# A nanobody against a Bacteriovoracales oxidoreductase domain

## The starting interface

The starting design is a 119-residue nanobody (VHH) that meets the target with all three CDRs and part of its framework. The target is an oxidoreductase molybdopterin-binding domain-containing protein from Bacteriovoracales, possibly a single domain of it.

Target: MKTLVLSLALFGISAFAQIPRQKIKIMNQRLHKELKVVKVDYFTNIPSEEFYFVDPYQKNKKNKALAFSLENLFKHFAPDAKSVKLTAINLYQVIIQRNTERAKTTYVMYKQDGNWMENSDLGPLRVIRKGLGIIPNDKITKEGIDWIWMINEISFIYE

Starting design: QVQLVESGGGLVQPGGSLRLSCAASGSISGLYNMGWYRQAPGEQRESVASMFNDGKTAYADSVKGRFTISRDNAKNTVALQMNSLKPEDTAVYYCHALRIEGSKAKEYWGQGTQVTVSS

Modelled complex:
Amino acid sequence: MKTLVLSLALFGISAFAQIPRQKIKIMNQRLHKELKVVKVDYFTNIPSEEFYFVDPYQKNKKNKALAFSLENLFKHFAPDAKSVKLTAINLYQVIIQRNTERAKTTYVMYKQDGNWMENSDLGPLRVIRKGLGIIPNDKITKEGIDWIWMINEISFIYE
Amino acid sequence: QVQLVESGGGLVQPGGSLRLSCAASGSISGLYNMGWYRQAPGEQRESVASMFNDGKTAYADSVKGRFTISRDNAKNTVALQMNSLKPEDTAVYYCHALRIEGSKAKEYWGQGTQVTVSS
Repeated sequence: MKTLVLSLALFGISAFAQIPRQKIKIMNQRLHKELKVVKVDYFTNIPSEEFYFVDPYQKNKKNKALAFSLENLFKHFAPDAKSVKLTAINLYQVIIQRNTERAKTTYVMYKQDGNWMENSDLGPLRVIRKGLGIIPNDKITKEGIDWIWMINEISFIYE
Repeated sequence: QVQLVESGGGLVQPGGSLRLSCAASGSISGLYNMGWYRQAPGEQRESVASMFNDGKTAYADSVKGRFTISRDNAKNTVALQMNSLKPEDTAVYYCHALRIEGSKAKEYWGQGTQVTVSS
């Protein structure tokens, strides 16, 4: 019996975990300059954590995130930047200020439950918050204003 | 299911105008946003304009001030008015709708309509 046949079957099952093709632009707004264009696996170079988060958009389901803090994002690309603008594939945008209480619990997730996220999984990158627990219904709109998903551009702002 | 049908593409000279229309049918309640994408030969598909549930709009920098997205609730259509067209606007234009269900996104695409800007 050829071992190669069994390996192909197992390999085919893992194909759902392939690195998404969606590229992410990294920009410097002061210079009006593109710094890098990367696929999501580039972000494994940023110190990251695994933790569970409660997803208010999935009826408070707990999901396991592999994510890096907003502070580690700044330290990696733009140590002196004051804020970051995140843009989704449909042009939705948010700006997140560095060094705020909110920013300290803000993370960028690039794997959910051990898997890369395609656009259909709200990937390649998604903002989440660590340690919030269940968000009350009357606070979901305010809390969710910057839980941006399907991010394909990260732009650093120095003002 | 949502079905999207585009119309209004064609050939136009530089500086000209075109109006694209997208008719949406089926289960359109709960759509997160609708918008327009374009794809030129050999390039990745890019978002051109979006309209969100609250009526706010967003545009790619390359089309701001020239393109206007609008909605006709009576006809259940979304339109893209394209003015001051340039050769670099030549592409297949796609109507797009996005539905969010839990942590999944469902995308709907039209068939595409060719826009050619040439002298």

Numbering is sequential along each chain, not by an antibody scheme. All structures and binding outcomes here are computed, not measured.

Binder Asn33, Tyr37 and Ser50 hydrogen-bond to the target's Ile89–Asn90 loop, while binder Ser47, Ala58 and Phe52 cover the adjoining strand residues Leu91 and Tyr92. Binder Tyr32, Leu98 and Ile100 lie against target Trp149 and Met150. Further along CDR3, Ser103, Lys104 and Ala105 reach target Gln58, Asp121 and Ser120, respectively.

Each trial modifies the template, meaning the best design so far. Substitutions are always in the binder.

## CDR3 and its CDR2 neighbors

Trial 1 changes Ser103 to Gly, and the variant is predicted to bind more favorably than the template. The serine's hydrogen bond to target Gln58 gives way to a backbone-to-backbone bond with target Tyr57, although binder Leu98 loosens from target Met150. Glycine's flexibility may help the loop settle. This variant becomes the template.

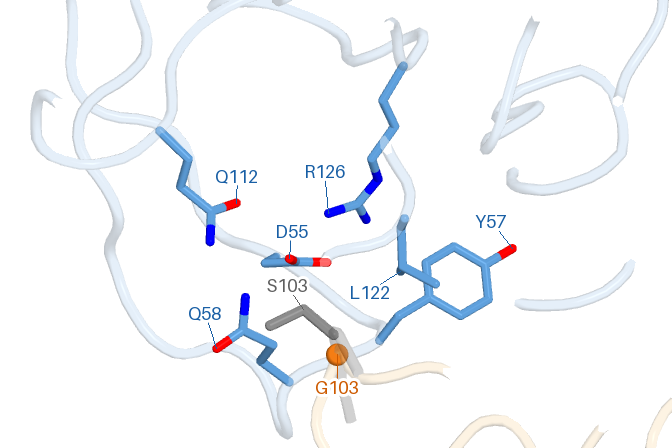
Ser103 to Gly near target Tyr57 and Gln58, with the old side chain gray, the new one orange and target residues blue. Throughout, dashed lines are the polar contacts of just the one model drawn; the text counts only contacts that most of the models share.

Trial 2 combines Ala58 to Val, Gly102 to Asp and Gly103 to Ser. Predicted binding is essentially unaffected. Asp102 forms a salt bridge with target Lys59, and Val58 still touches target Leu91. Ser103 keeps the backbone bond to target Tyr57, which therefore does not require glycine, and also bonds to target Asp55. Gains and costs may cancel, and the template stays.

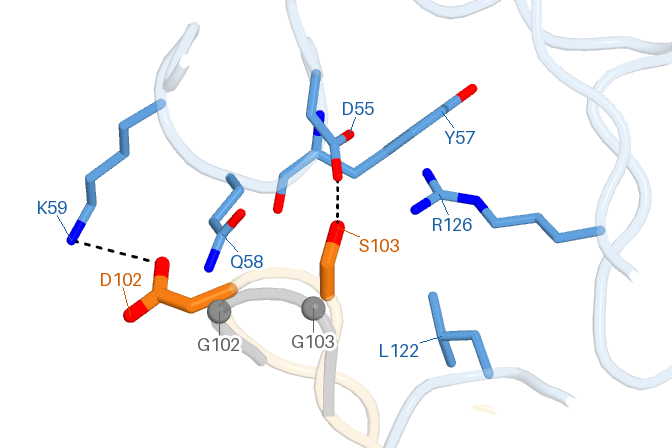
Gly103 to Ser and Gly102 to Asp near target Asp55, Tyr57 and Lys59.

Trial 3 makes Lys56 to Arg, Ile100 to Leu and Gly103 to Arg, and the variant is expected to be a weaker binder than the template. Arg56 reaches target Tyr92, while Leu100 keeps target Trp149 but loses Leu122. Arg103 trades the backbone bond for a salt bridge with target Asp113, which places it near the target's positive Lys61. Repulsion could contribute, though no substitution is isolated.

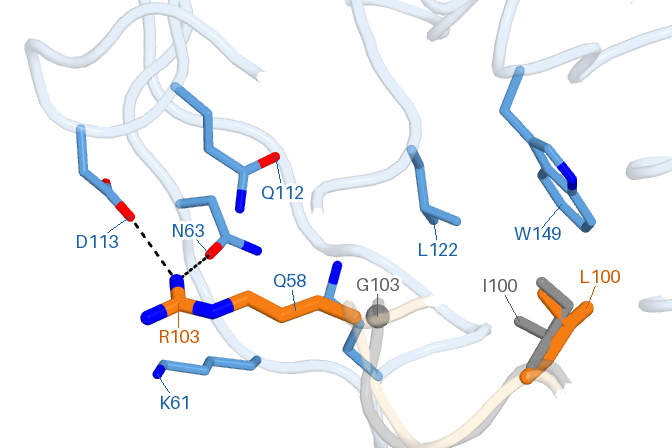
Gly103 to Arg and Ile100 to Leu near target Lys61, Asp113 and Trp149.

Trial 4 pairs Leu98 to Val with Ile100 to Leu. Computed binding is much weaker, and the nanobody cannot be placed reliably. In the template, Leu98 grazes target Asn90 and Met150, and Ile100 rests on target Leu122 and Trp149. Reshaping both may disturb the fit to this hydrophobic patch.

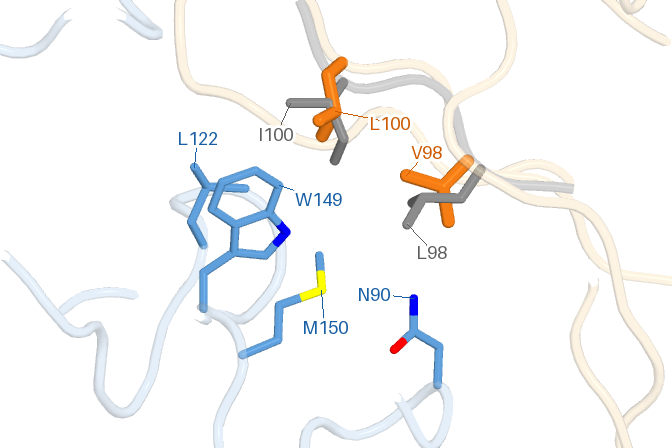
Ile100 to Leu and Leu98 to Val near target Leu122, Trp149 and Met150.

Trial 5 brings Ser50 to Val and Gly103 to Ile. The modelled binder falls far short of the template, with no dependable binding orientation. Valine lacks the hydroxyl that can bond to the backbone of target Asn90, and isoleucine may crowd the loop beside target Tyr57. Either could be responsible.

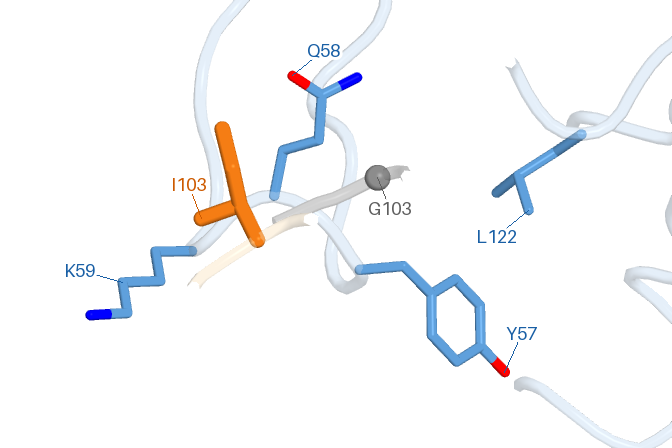
Gly103 to Ile, laid onto the earlier design's pose, near target Tyr57 and Gln58.

Trial 6 changes only Ile100 to Ser, and the variant is predicted to bind far less favorably, with its placement left uncertain. A small polar side chain presumably cannot replace isoleucine's hydrophobic cover over target Leu122 and Trp149.

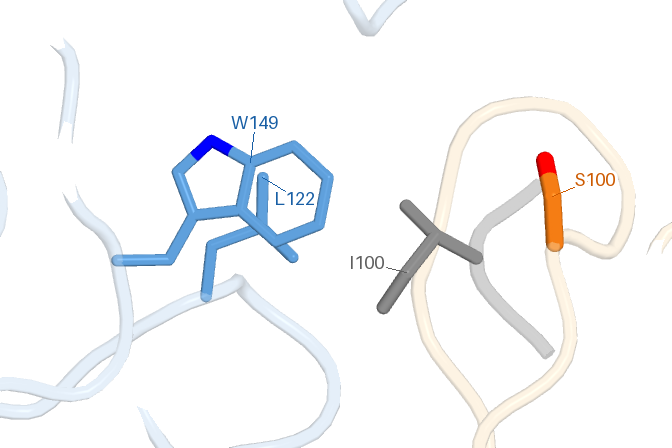
Ile100 to Ser beside target Leu122 and Trp149.

## Around target Trp149 and Met150

Trial 7 combines Tyr32 to Val, Lys104 to Arg and Glu107 to Met, and predicted binding is better. Arg104 keeps the salt bridge with target Asp121 and adds a hydrogen bond to target Ser120, as its broad guanidinium group allows. Met107 meets target Met150, where glutamate had no lasting contact, though binder Ala105 loses that partner. Val32 only brushes target Trp149. Credit cannot be divided, and all three enter the template.

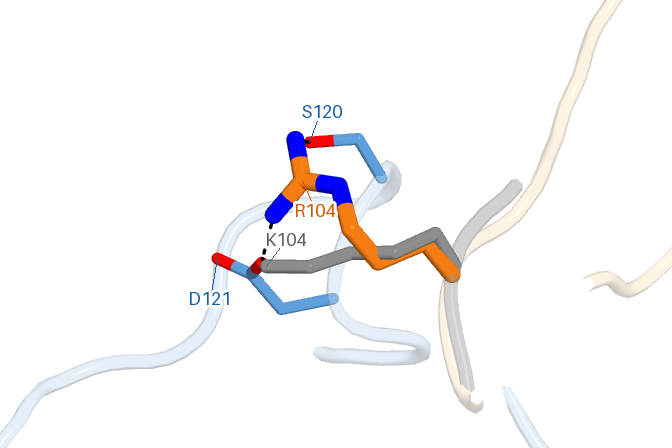
Lys104 to Arg beside target Ser120 and Asp121.

Trial 8 makes Tyr59 to Arg, Leu98 to Pro and Gly102 to Arg. The variant is expected to be a much weaker binder than the template, and no reliable complex emerges. Tyr59 had only skimmed target Leu91. Proline may distort CDR3 where Leu98 meets target Met150, and Arg102 could bring positive charge near target Lys59.

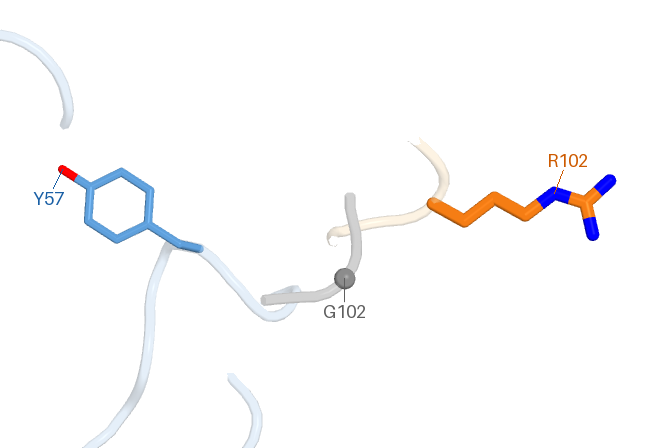
Gly102 to Arg, laid onto the earlier design's pose, near target Tyr57.

Trial 9 pairs Leu98 to Val with Ile100 to Pro. Computed binding is far weaker, again without a trustworthy placement. Both residues facing target Met150 and Trp149 are shortened, and proline also restricts the backbone, so the loop may no longer cover this patch.

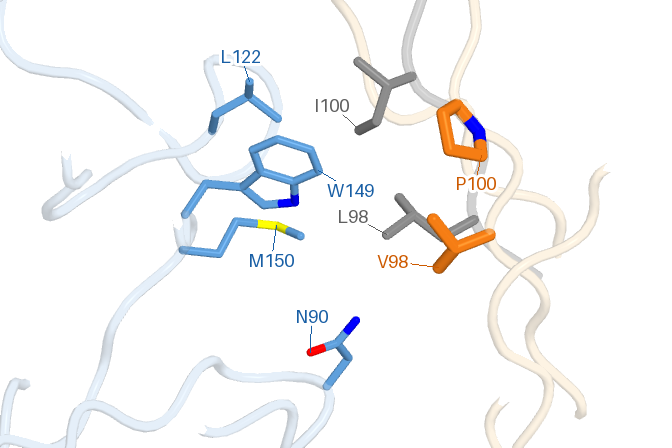
Ile100 to Pro and Leu98 to Val near target Trp149 and Met150.

Trial 10 pairs Ile100 to Leu with Gly102 to Asp, and the modelled binder outperforms the template. Leu100 spans target Tyr57 and Trp149, and Asp102 forms a salt bridge with target Lys59. Binder Val32 settles against target Trp149 and Met107 reaches target Ile89, while Gly103 loses its backbone bond. Both substitutions appeared earlier in variants that did not improve, so their value seems to depend on context. Both join the template.

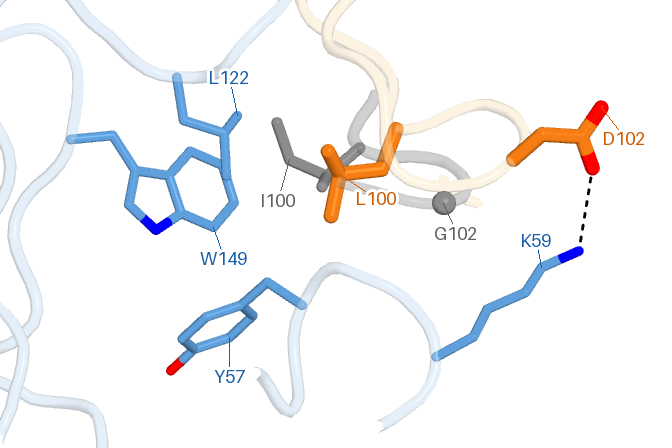
Ile100 to Leu and Gly102 to Asp near target Tyr57, Lys59 and Trp149.

## Target Ile89 to Tyr92 and the CDR3 edge

Trial 11 changes Ala58 to Val alone, and simulations predict much less favorable binding. Either side chain touches target Leu91, so the contacts do not explain the drop. The same substitution was tolerated alongside others in trial 2.

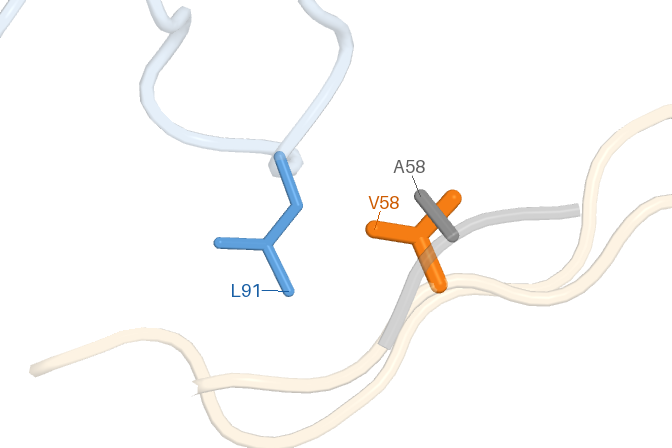
Ala58 to Val beside target Leu91.

Trial 12 combines Ser50 to Thr and Asp102 to Asn, and predicted binding is worse. Neutral Asn102 gives up the salt bridge with target Lys59. Thr50 still bonds to the backbone of target Asn90, but binder Asn33 and Tyr37 lose their bonds to that loop, and Val32 leaves target Trp149. The lost charge, the added methyl group or both may be the cause.

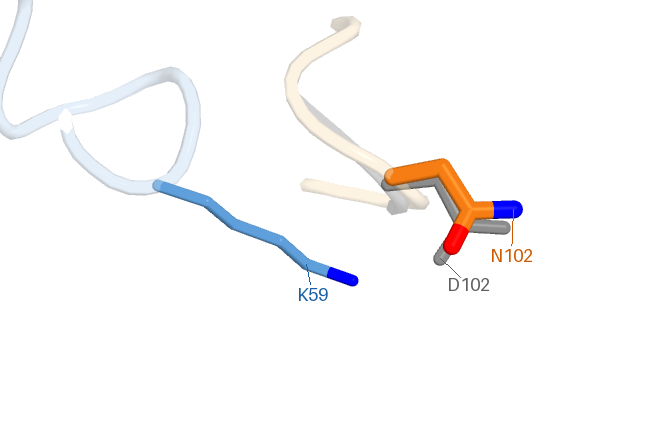
Asp102 to Asn beside target Lys59.

Trial 13 makes Val32 to Tyr, Lys56 to Arg and Gly103 to Pro. The variant is expected to bind much more weakly than the template. Tyr32 still contacts target Trp149, and Arg56 gains a hydrogen bond to target Tyr92. However, binder Asp102 loses its salt bridge, and binder Tyr37 and Met107 let go of target Ile89. Pro103, which hardly reaches target Gln58, may bend CDR3 unfavorably.

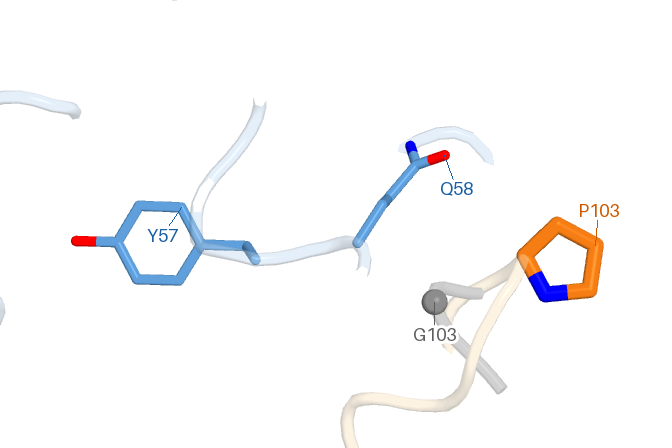
Gly103 to Pro near target Tyr57 and Gln58.

Trial 14 pairs Tyr59 to Phe with Ala105 to Met, and computed binding is weaker. Phe59, like tyrosine, only grazes target Leu91. Met105 keeps the backbone bond to target Ser120 and extends to target Leu122, Trp149 and Met150. The added contact does not account for the decline, though crowding or the missing tyrosine hydroxyl might.

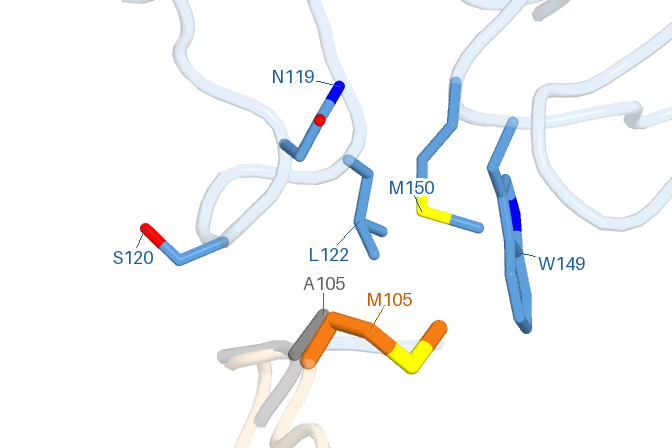
Ala105 to Met among target Ser120, Leu122, Trp149 and Met150.

Trial 15 changes Phe52 to Val, and the modelled binder greatly underperforms the template. Valine no longer reaches target Tyr92. Binder Asn33 also loses its bond to target Asn90, and Val32 its contact with target Trp149, suggesting that the aromatic ring helps seat CDR1 too.

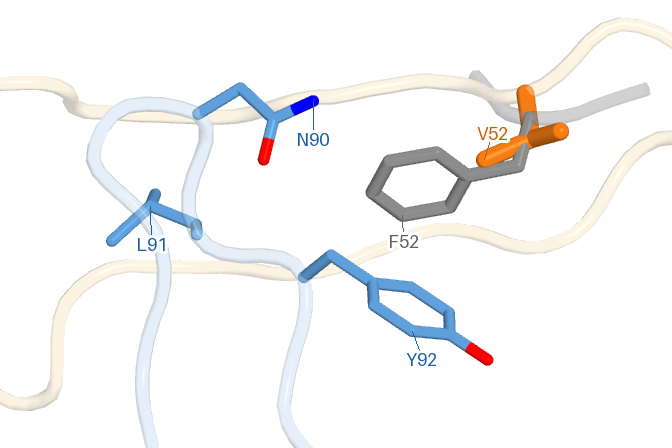
Phe52 to Val near target Asn90, Leu91 and Tyr92.

## The resulting design

The best design overall comes from trial 10. It carries Tyr32 to Val, Ile100 to Leu, Gly102 to Asp, Ser103 to Gly, Lys104 to Arg and Glu107 to Met. It is predicted to bind far better than the starting design, with a confidently modelled interface.

Final design: QVQLVESGGGLVQPGGSLRLSCAASGSISGLVNMGWYRQAPGEQRESVASMFNDGKTAYADSVKGRFTISRDNAKNTVALQMNSLKPEDTAVYYCHALRLEDGRAKMYWGQGTQVTVSS

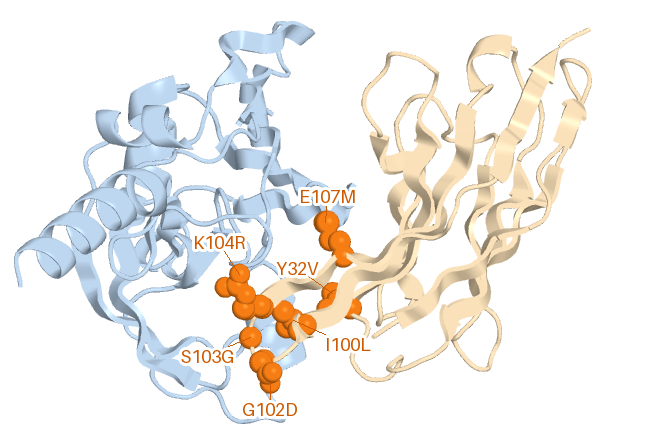
The final complex, with the target pale blue, the binder pale orange and side chains that differ from the start as orange spheres.

## What the target wants

The predictions favor hydrophobic cover for the target's exposed rings: binder Phe52 against Tyr92, and Leu100 against Tyr57 and Trp149. The clearest evidence comes from the single substitutions at these positions. Binder Val32 and Met107 extend the cover over target Trp149, Ile89 and Met150.

They also favor complementary charges, with binder Asp102 facing target Lys59 and Arg104 facing target Asp121, though neither was tested alone. Binder Asn33, Tyr37 and Ser50 supply hydrogen bonds to the target's Ile89–Asn90 loop, and Ala105 bonds to the backbone of target Ser120.

Small residues are preferred at binder positions 58 and 103, and tentatively at 50 and 105. The predictions argue against a small polar residue at 100 or loss of the ring at 52. On evidence from combined substitutions only, they also disfavor replacing Leu98, putting proline at 98, 100 or 103, and placing arginine at 102 or 103. Extra contacts alone do not ensure better predicted binding.